The target was the bacterial exodeoxyribonuclease 7 small subunit, with the sequence: MSPNKKNQKSIESRLAELETILEELESGDLELDQALKKFEQGVKLSRECQKTLEDAEIKIKILMDNELKDTDQSLEH

The starting design was a 74-residue minibinder: MSISRRLRRIKKRLKRALERLARPAEDGDEDVARRLKRILKALDNVDDDDDEFIRLIKEAADELLKIAEEMKKQ

The two are predicted to dock like this:
């Protein structure tokens, strides 16, 4: 059982990394250039997390739309 | 394991970090600083729109990069 790298863990791992980046930004006295590099890493990672959630939502919506379209197309139904 | 909730908290913290990074910009280029403030204010109003949040954050990061480059030349 090596569960550390499971599918669900990839997004949770990204969220944990995001929180670490945020802690560095919030507590460290990073110089502006270094802080911006960390901030950009955080923004990129946040978008990746958001896209992963959006992709899952889109897949669910497509499945439900296909069932709704089948119902609509069977108007004689 | 509320992933949507954690991401929402992360976005709030990113916004606060951006506000802190933007404070030195008040002494820099006035046009850049005003665009940054406008972007930060718009971020307060996009709790429901994740796409707009990411877009605004990217715009703010670009403006901060310009300011950081300018400060390095000093």
């Amino acid at each position: 059982m090596s569960p550390n790298k499971k599918n669900q863990k990839s997004i949770e791992s990204r969220l944990a990394e995001l929180e670490t980046i945020l802690e560095e930004l919030e507590s460290g006295d990073l110089e502006l250039d270094q802080a911006l590099k960390k901030f950009e890493q955080g923004v990129k990672l946040s978008r990746e997390c958001q896209k992963t959630l959006e992709d899952a939502e889109i897949k669910i919506k497509i499945l439900m739309d296909n069932e709704l379209k089948d119902t609509d197309q069977s108007l004689e139904h | 394991m509320s992933i949507s909730r954690r991401l929402r908290r992360i976005k709030k913290r990113l916004k606060r970090a951006l506000e802190r990074l933007a404070r030195p910009a008040e002494d820099g280029d006035e046009d850049v600083a005003r665009r940054l403030k406008r972007i930060l204010k718009a971020l307060d109003n996009v709790d429901d729109d994740d796409d707009e949040f990411i877009r605004l954050i990217k715009e703010a990061a670009d403006e901060l990069l310009k300011i950081a480059e300018e400060m390095k030349k000093q």

The site lay along the target's helices, where Leu15, Leu22, Phe39, Val43 and Leu53 formed a nonpolar strip bordered by acidic residues such as Glu19, Glu26 and Asp33. The binder covered it with its first and third helices. All structures and outcomes here were model predictions, and none was tested experimentally. Each candidate was made from the best design so far, the incumbent, and compared with it.

The first candidate changed arginine 13 to histidine, leucine 65 to isoleucine, alanine 68 to aspartate and lysine 72 to arginine. In simulations of the complex, it was predicted to bind less favorably than the incumbent. Binder Arg13 had formed a salt bridge with target Glu26, and binder Ala68 had rested against target Leu32. Losing that charge pair or placing a carboxylate beside leucine could have been costly, but the variant had no reliable pose in which to check either idea.

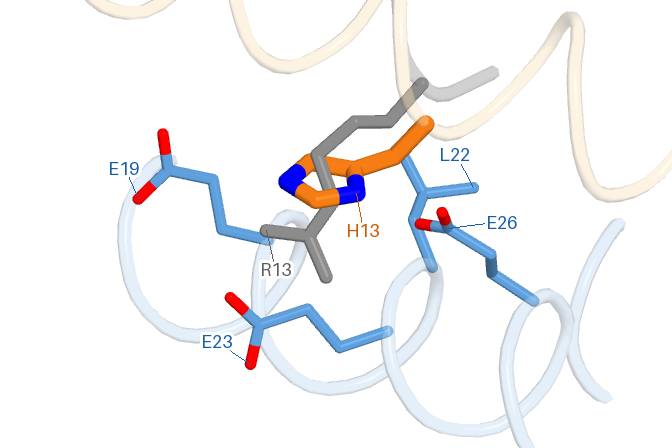
Binder arginine 13 (gray) to histidine (orange), with target Glu19, Leu22, Glu23 and Glu26 (blue). Each close-up shows one of several predicted models, with close polar atoms joined by dashes; a bond that most other predictions lack is treated as absent in the text.

Mutating aspartate 51 to valine was predicted to make the binder stick less tightly. This third-helix aspartate had hydrogen-bonded to target Gln50 while lying near the like charge of target Glu54. Valine could not make that bond with its side chain, although the variant's placement was too uncertain to establish the cause.

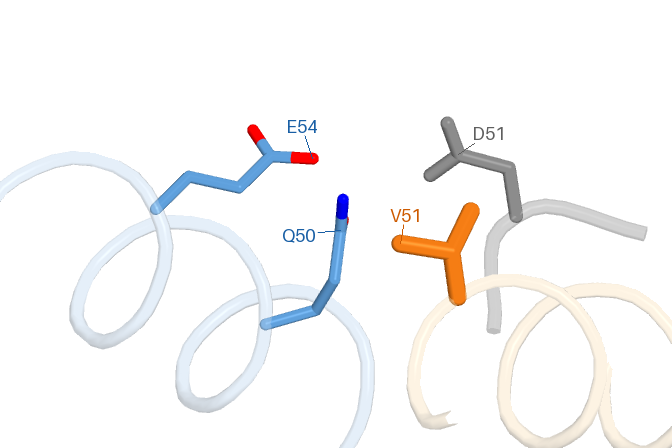
Binder aspartate 51 to valine, with target Gln50 and Glu54.

The next candidate changed aspartate 50 to proline and, according to the prediction, bound worse than the incumbent. This loop residue had only grazed target Gln50, so its contacts explained little. Proline restricts the backbone and may have disturbed the approach to the binder's third helix, but no dependable pose emerged.

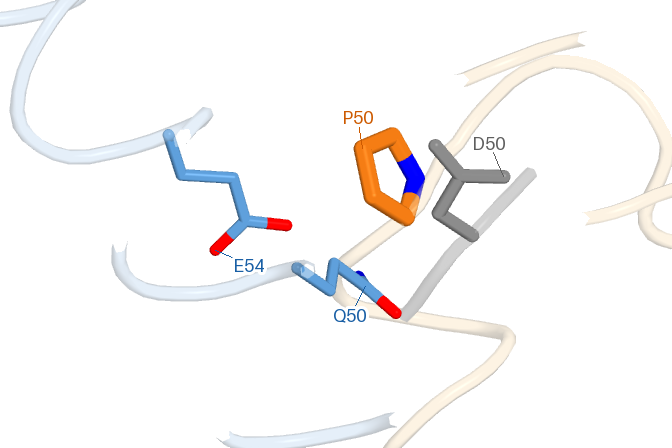
Binder aspartate 50 to proline, overlaid on the incumbent's pose, with target Gln50 and Glu54.

For a candidate combining arginine 6 to lysine, leucine 21 to glutamate, aspartate 51 to asparagine and leucine 64 to phenylalanine, affinity was estimated to be lower than the incumbent's. Binder Leu21 had lain against target Ala35 and Phe39, a nonpolar setting that would poorly compensate glutamate for shedding its water. With the complex unresolved, blame could not be assigned to that mutation alone.

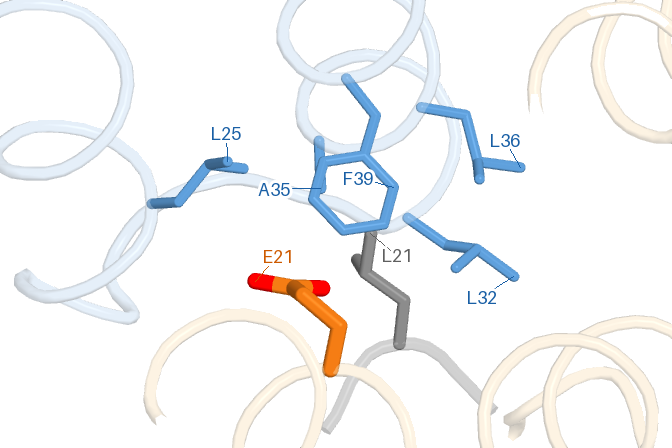
Binder leucine 21 to glutamate, with target Leu25, Leu32, Ala35, Leu36 and Phe39.

With leucine 7 to lysine, lysine 11 to valine, arginine 13 to tyrosine and alanine 68 to leucine, binding was expected to deteriorate. Binder Leu7 had nestled among target Leu15, Cys49, Gln50 and Leu53. Lysine would bring a charge into this largely nonpolar patch, and tyrosine could not replace the salt bridge to target Glu26. Both explanations remained inferences, since the variant could not be placed reliably.

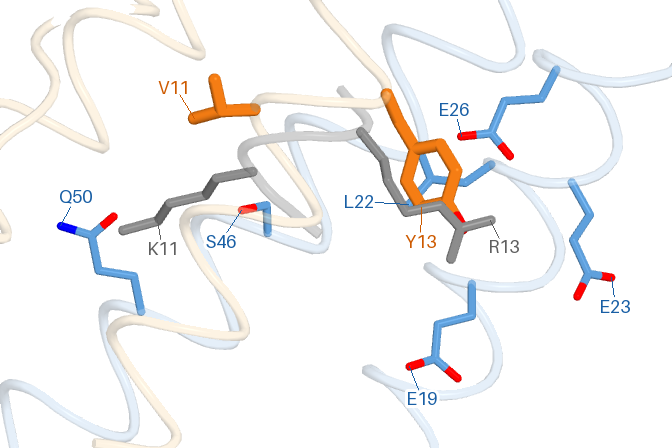
Binder arginine 13 to tyrosine and lysine 11 to valine, overlaid on the incumbent's pose, with target Glu19, Leu22, Glu23, Glu26, Ser46 and Gln50.

Within the binder, changing leucine 18 to alanine, aspartate 50 to threonine, isoleucine 57 to phenylalanine and lysine 72 to glutamine decreased the computed affinity. Binder Leu18 and Ile57 had both touched target Phe39, so shrinking one and enlarging the other may have spoiled the fit around that ring. Glutamine also lacked the charge that had paired binder Lys72 with target Asp33. The new contacts could not be determined.

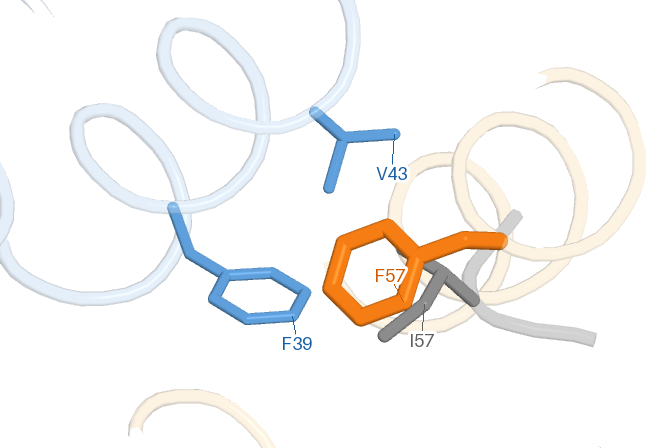
Binder isoleucine 57 to phenylalanine, overlaid on the incumbent's pose, with target Phe39 and Val43.

A candidate carrying isoleucine 3 to valine, leucine 7 to lysine, arginine 20 to aspartate and lysine 58 to isoleucine was predicted in simulations to bind less favorably than the incumbent. No trustworthy pose was obtained. Lysine again replaced a well-surrounded leucine, and binder Arg20, which had hydrogen-bonded to the backbone of target Glu26, became an acid that this glutamate might repel.

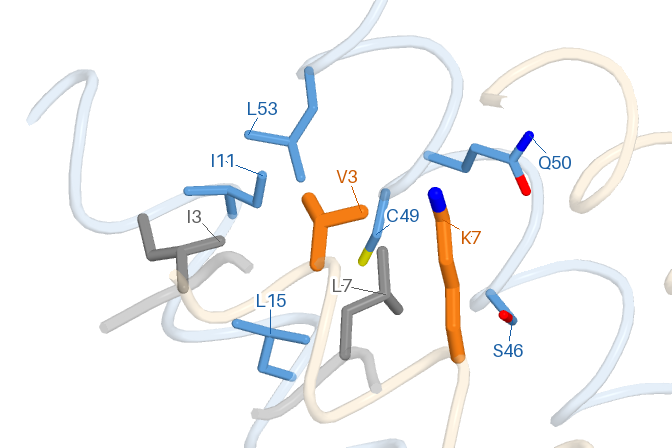
Binder leucine 7 to lysine and isoleucine 3 to valine, overlaid on the incumbent's pose, with target Ile11, Leu15, Ser46, Cys49, Gln50 and Leu53.

Together, arginine 13 to glutamate, arginine 20 to isoleucine, leucine 64 to serine and alanine 68 to leucine were predicted to loosen the binder's hold. Both arginines had engaged target Glu26, and binder Leu64 had covered target Leu36. Charge reversal and lost nonpolar surface were plausible causes, though the variant's binding geometry remained uncertain.

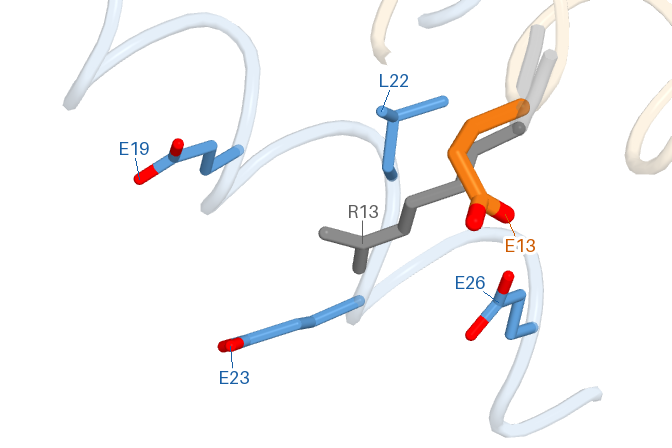
Binder arginine 13 to glutamate, with target Glu19, Leu22, Glu23 and Glu26.

Another candidate combined isoleucine 10 to glutamate, leucine 21 to isoleucine, aspartate 50 to tryptophan and isoleucine 57 to tyrosine. The prediction had it binding worse than the incumbent, without a well-defined pose. Binder Ile10 had been surrounded by target Leu15, Leu18, Glu19 and Leu22, where glutamate would face both burial and a like charge. Tyrosine might also have crowded target Phe39 and Val43.

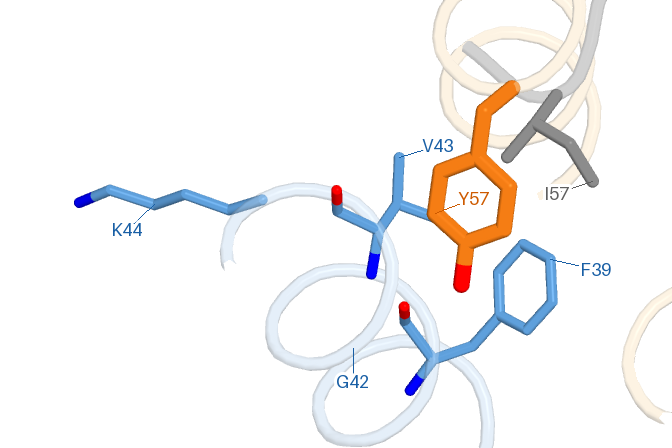
Binder isoleucine 57 to tyrosine, overlaid on the incumbent's pose, with target Phe39, Gly42, Val43 and Lys44.

With isoleucine 3 to tryptophan, arginine 6 to aspartate, leucine 7 to methionine and leucine 14 to valine, estimated affinity fell below the incumbent's. Aspartate reversed the charge that had linked binder Arg6 to target Glu19, and valine may have been too short to reach target Leu22 and Phe39 as binder Leu14 had. No convincing complex was available to test either reading.

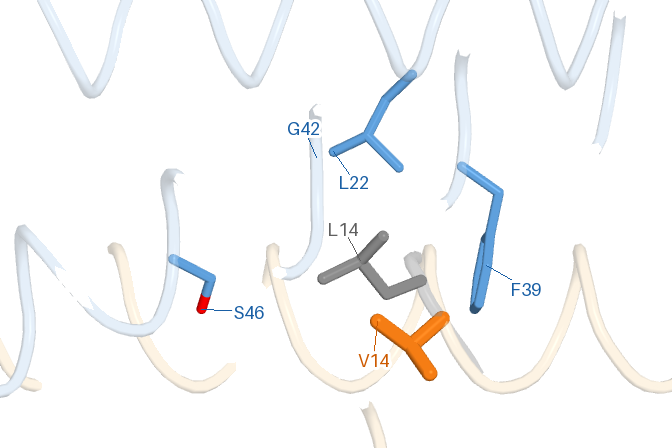
Binder leucine 14 to valine, overlaid on the incumbent's pose, with target Leu22, Phe39, Gly42 and Ser46.

With serine 4 to arginine, leucine 7 to methionine, leucine 65 to isoleucine and lysine 72 to arginine, binding was expected to improve, and this candidate replaced the starting design as the incumbent. Binder Ser4 had merely brushed target Leu53, whereas Arg4 formed a salt bridge with target Glu57. Binder Met7 retained contact with target Cys49, and binder Ile65 with target Glu40, while binder Arg72 had no steady partner in place of the former bridge to target Asp33. The new charge pair was a plausible source of the gain, particularly as the other three mutations had appeared in rejected candidates, but it was never tested alone.

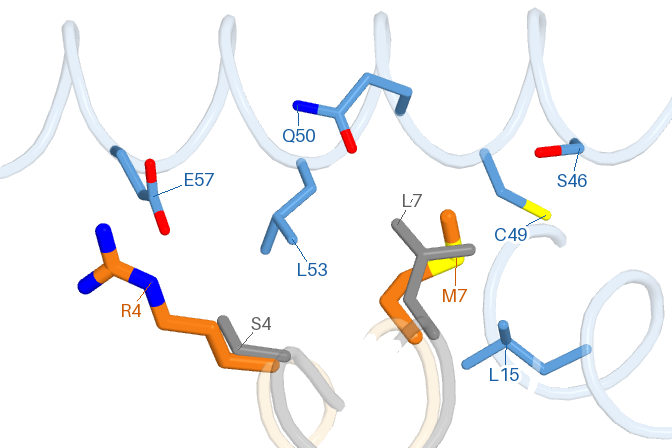
Binder leucine 7 to methionine and serine 4 to arginine, with target Leu15, Ser46, Cys49, Gln50, Leu53 and Glu57.

Within the binder's third helix, changing aspartate 62 to glutamate increased the computed affinity, and the mutation was carried forward. Neither side chain touched the target steadily, so direct contacts did not explain the result. Elsewhere, binder Arg72 came against target Asp33, while binder Asp50 and Ile54 lost contact with target Gln50. Glutamate generally suits helices better than aspartate and may have steadied this one.

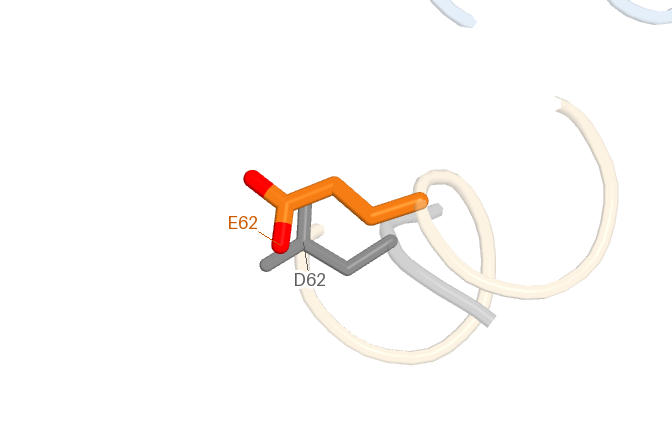
Binder aspartate 62 to glutamate, with no target residue near enough to be drawn.

In simulations, the leucine 14 to histidine candidate was predicted to bind far less favorably than the incumbent and was discarded. This first-helix leucine had sat against target Leu22 and Phe39. Histidine kept both neighbors and also reached target Gly42 and Val43, while binder Ala17 gained contact with target Leu25 and binder Arg72 no longer rested on target Asp33. The wider reach probably could not repay the burial of a polar ring without hydrogen-bonding partners.

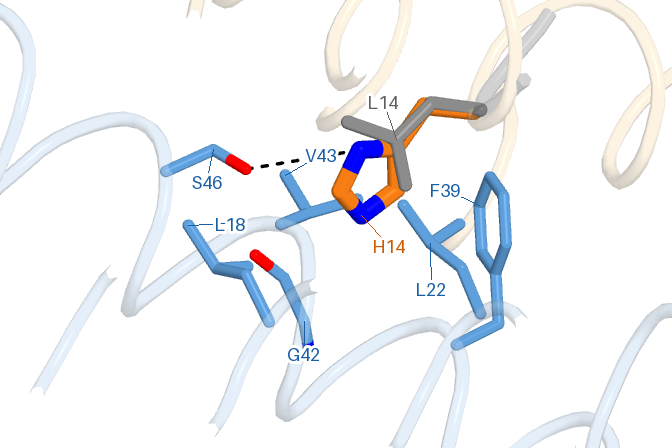
Binder leucine 14 to histidine, with target Leu18, Leu22, Phe39, Gly42, Val43 and Ser46.

Mutating isoleucine 54 to leucine was predicted to make the binder stick far more tightly, and this candidate became the incumbent. In the preceding incumbent, this third-helix isoleucine had leaned on target Arg47 alone, whereas leucine lay across target Ser46, Arg47 and Gln50. Leucine branches farther from the backbone, which may have matched this surface better while also favoring the helix. The gain came despite lost packing between binder Met7 and target Leu15, binder Leu21 and target Leu36, and binder Arg72 and target Asp33.

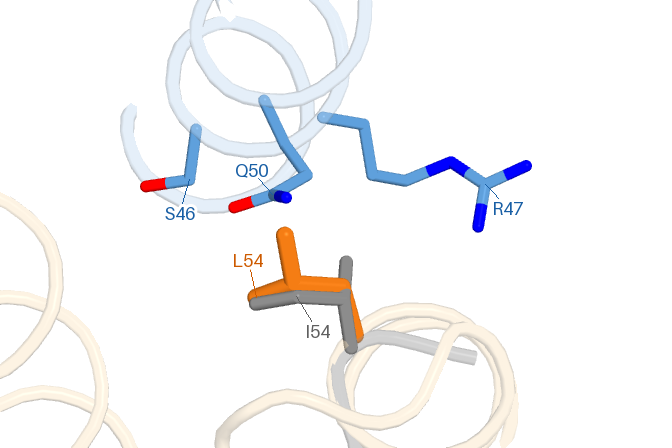
Binder isoleucine 54 to leucine, with target Ser46, Arg47 and Gln50.

Leucine 14 to histidine was then applied to this new incumbent and, according to the prediction, made binding far worse. Histidine touched target Leu22 and Phe39, as leucine had, and added target Gly42, while binder Met7 lost contact with target Ser46. A large penalty in both backgrounds supported the inference that this position needed a nonpolar side chain, and leucine was retained.

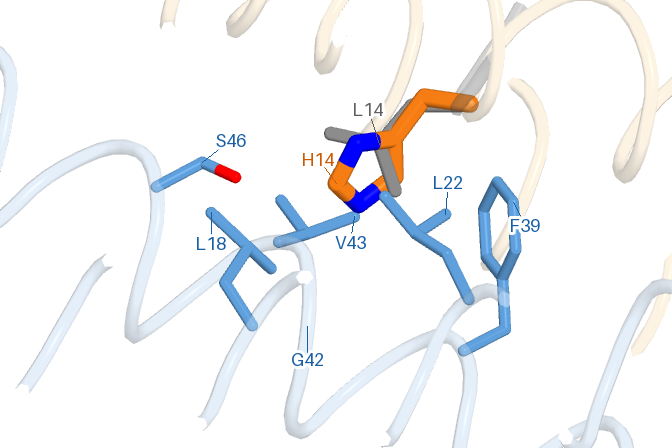
Binder leucine 14 to histidine, shown with target Leu18, Leu22, Phe39, Gly42, Val43 and Ser46.

The affinity of the aspartate 51 to alanine candidate was estimated to be far lower than the incumbent's, so aspartate stayed. Alanine removed a like charge near target Glu54 and scarcely reached that residue, while binder Asp50 regained contact with target Gln50. These contacts did not explain the loss, and the starting design's hydrogen bond from binder Asp51 was already absent in the incumbent. As with valine earlier, removing an apparent repulsion did not help.

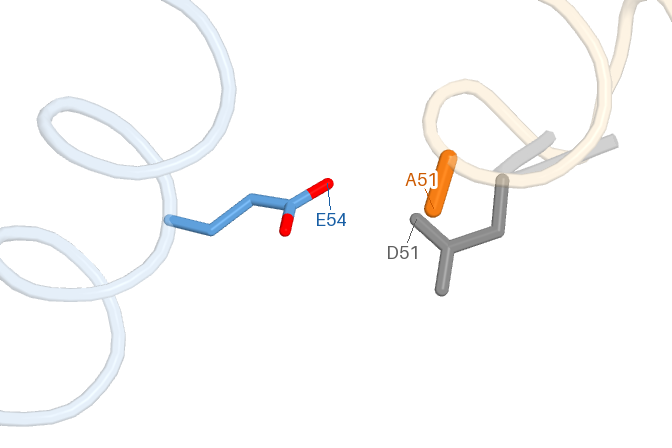
Binder aspartate 51 to alanine, with target Glu54.

For the isoleucine 3 to alanine candidate, binding was expected to persist about unchanged, and the incumbent was kept. Binder Ile3 had contacted target Ile11, Leu15 and Leu53, whereas alanine only skimmed the two leucines. Packing near the beginning of the first helix therefore seemed to contribute little.

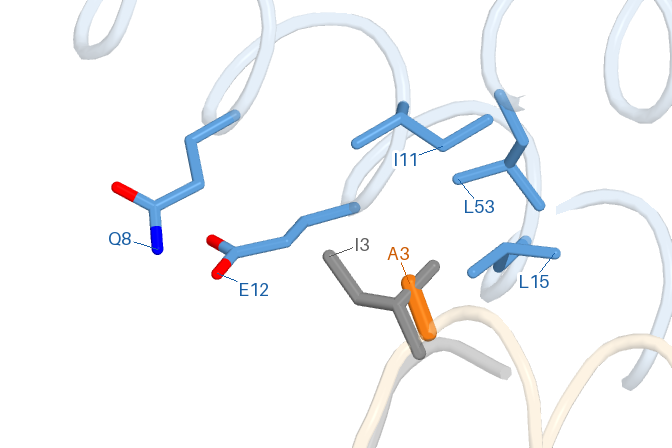
Binder isoleucine 3 to alanine, with target Gln8, Ile11, Glu12, Leu15 and Leu53.

The best design overall carried serine 4 to arginine, leucine 7 to methionine, isoleucine 54 to leucine, aspartate 62 to glutamate, leucine 65 to isoleucine and lysine 72 to arginine. It was predicted to bind far better than the starting design, through a confidently modelled interface. Its sequence was: MSIRRRMRRIKKRLKRALERLARPAEDGDEDVARRLKRILKALDNVDDDDDEFLRLIKEAAEELIKIAEEMRKQ

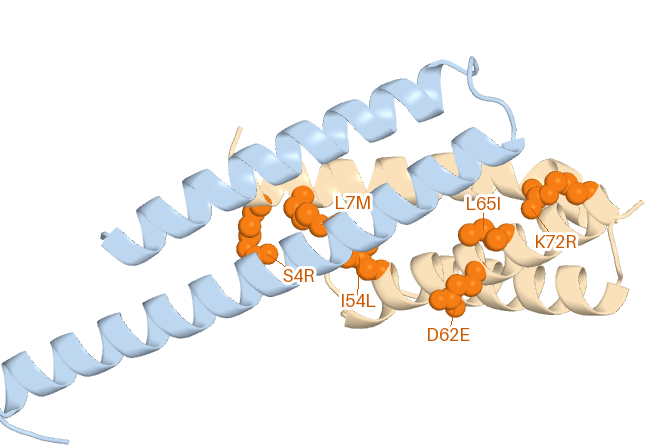
The whole final complex, with the target in pale blue, the binder in pale orange and side chains that differ from the start as orange spheres.

The predictions favored a binder with a nonpolar center and positive charges along its edge. In the best design, binder Ile10 and Leu14 covered the leucine-rich surface around target Leu22, and binder Leu14, Ala17, Leu18, Leu21, Ile57 and Ala61 enclosed target Phe39. Binder Met7 met target Ser46, Cys49 and Leu53, while binder Leu64 and Ile65 covered target Leu36. Around this center, binder Arg4, Arg6, Arg13 and Arg72 paired with target Glu57, Glu19, Glu26 and Asp33, respectively, and binder Lys11 hydrogen-bonded to target Gln50.

Single mutations gave the clearest predicted preferences in the binder: leucine at positions 14 and 54, aspartate at 51 and glutamate at 62, with alanine tolerated at 3. They disfavored histidine at 14, proline at 50, and valine or alanine at 51. More tentatively, because these changes came only in combinations, the predictions argued against charges at nonpolar binder positions 7, 10 and 21, and against acids at positions 6, 13 and 20, which faced the target's glutamates.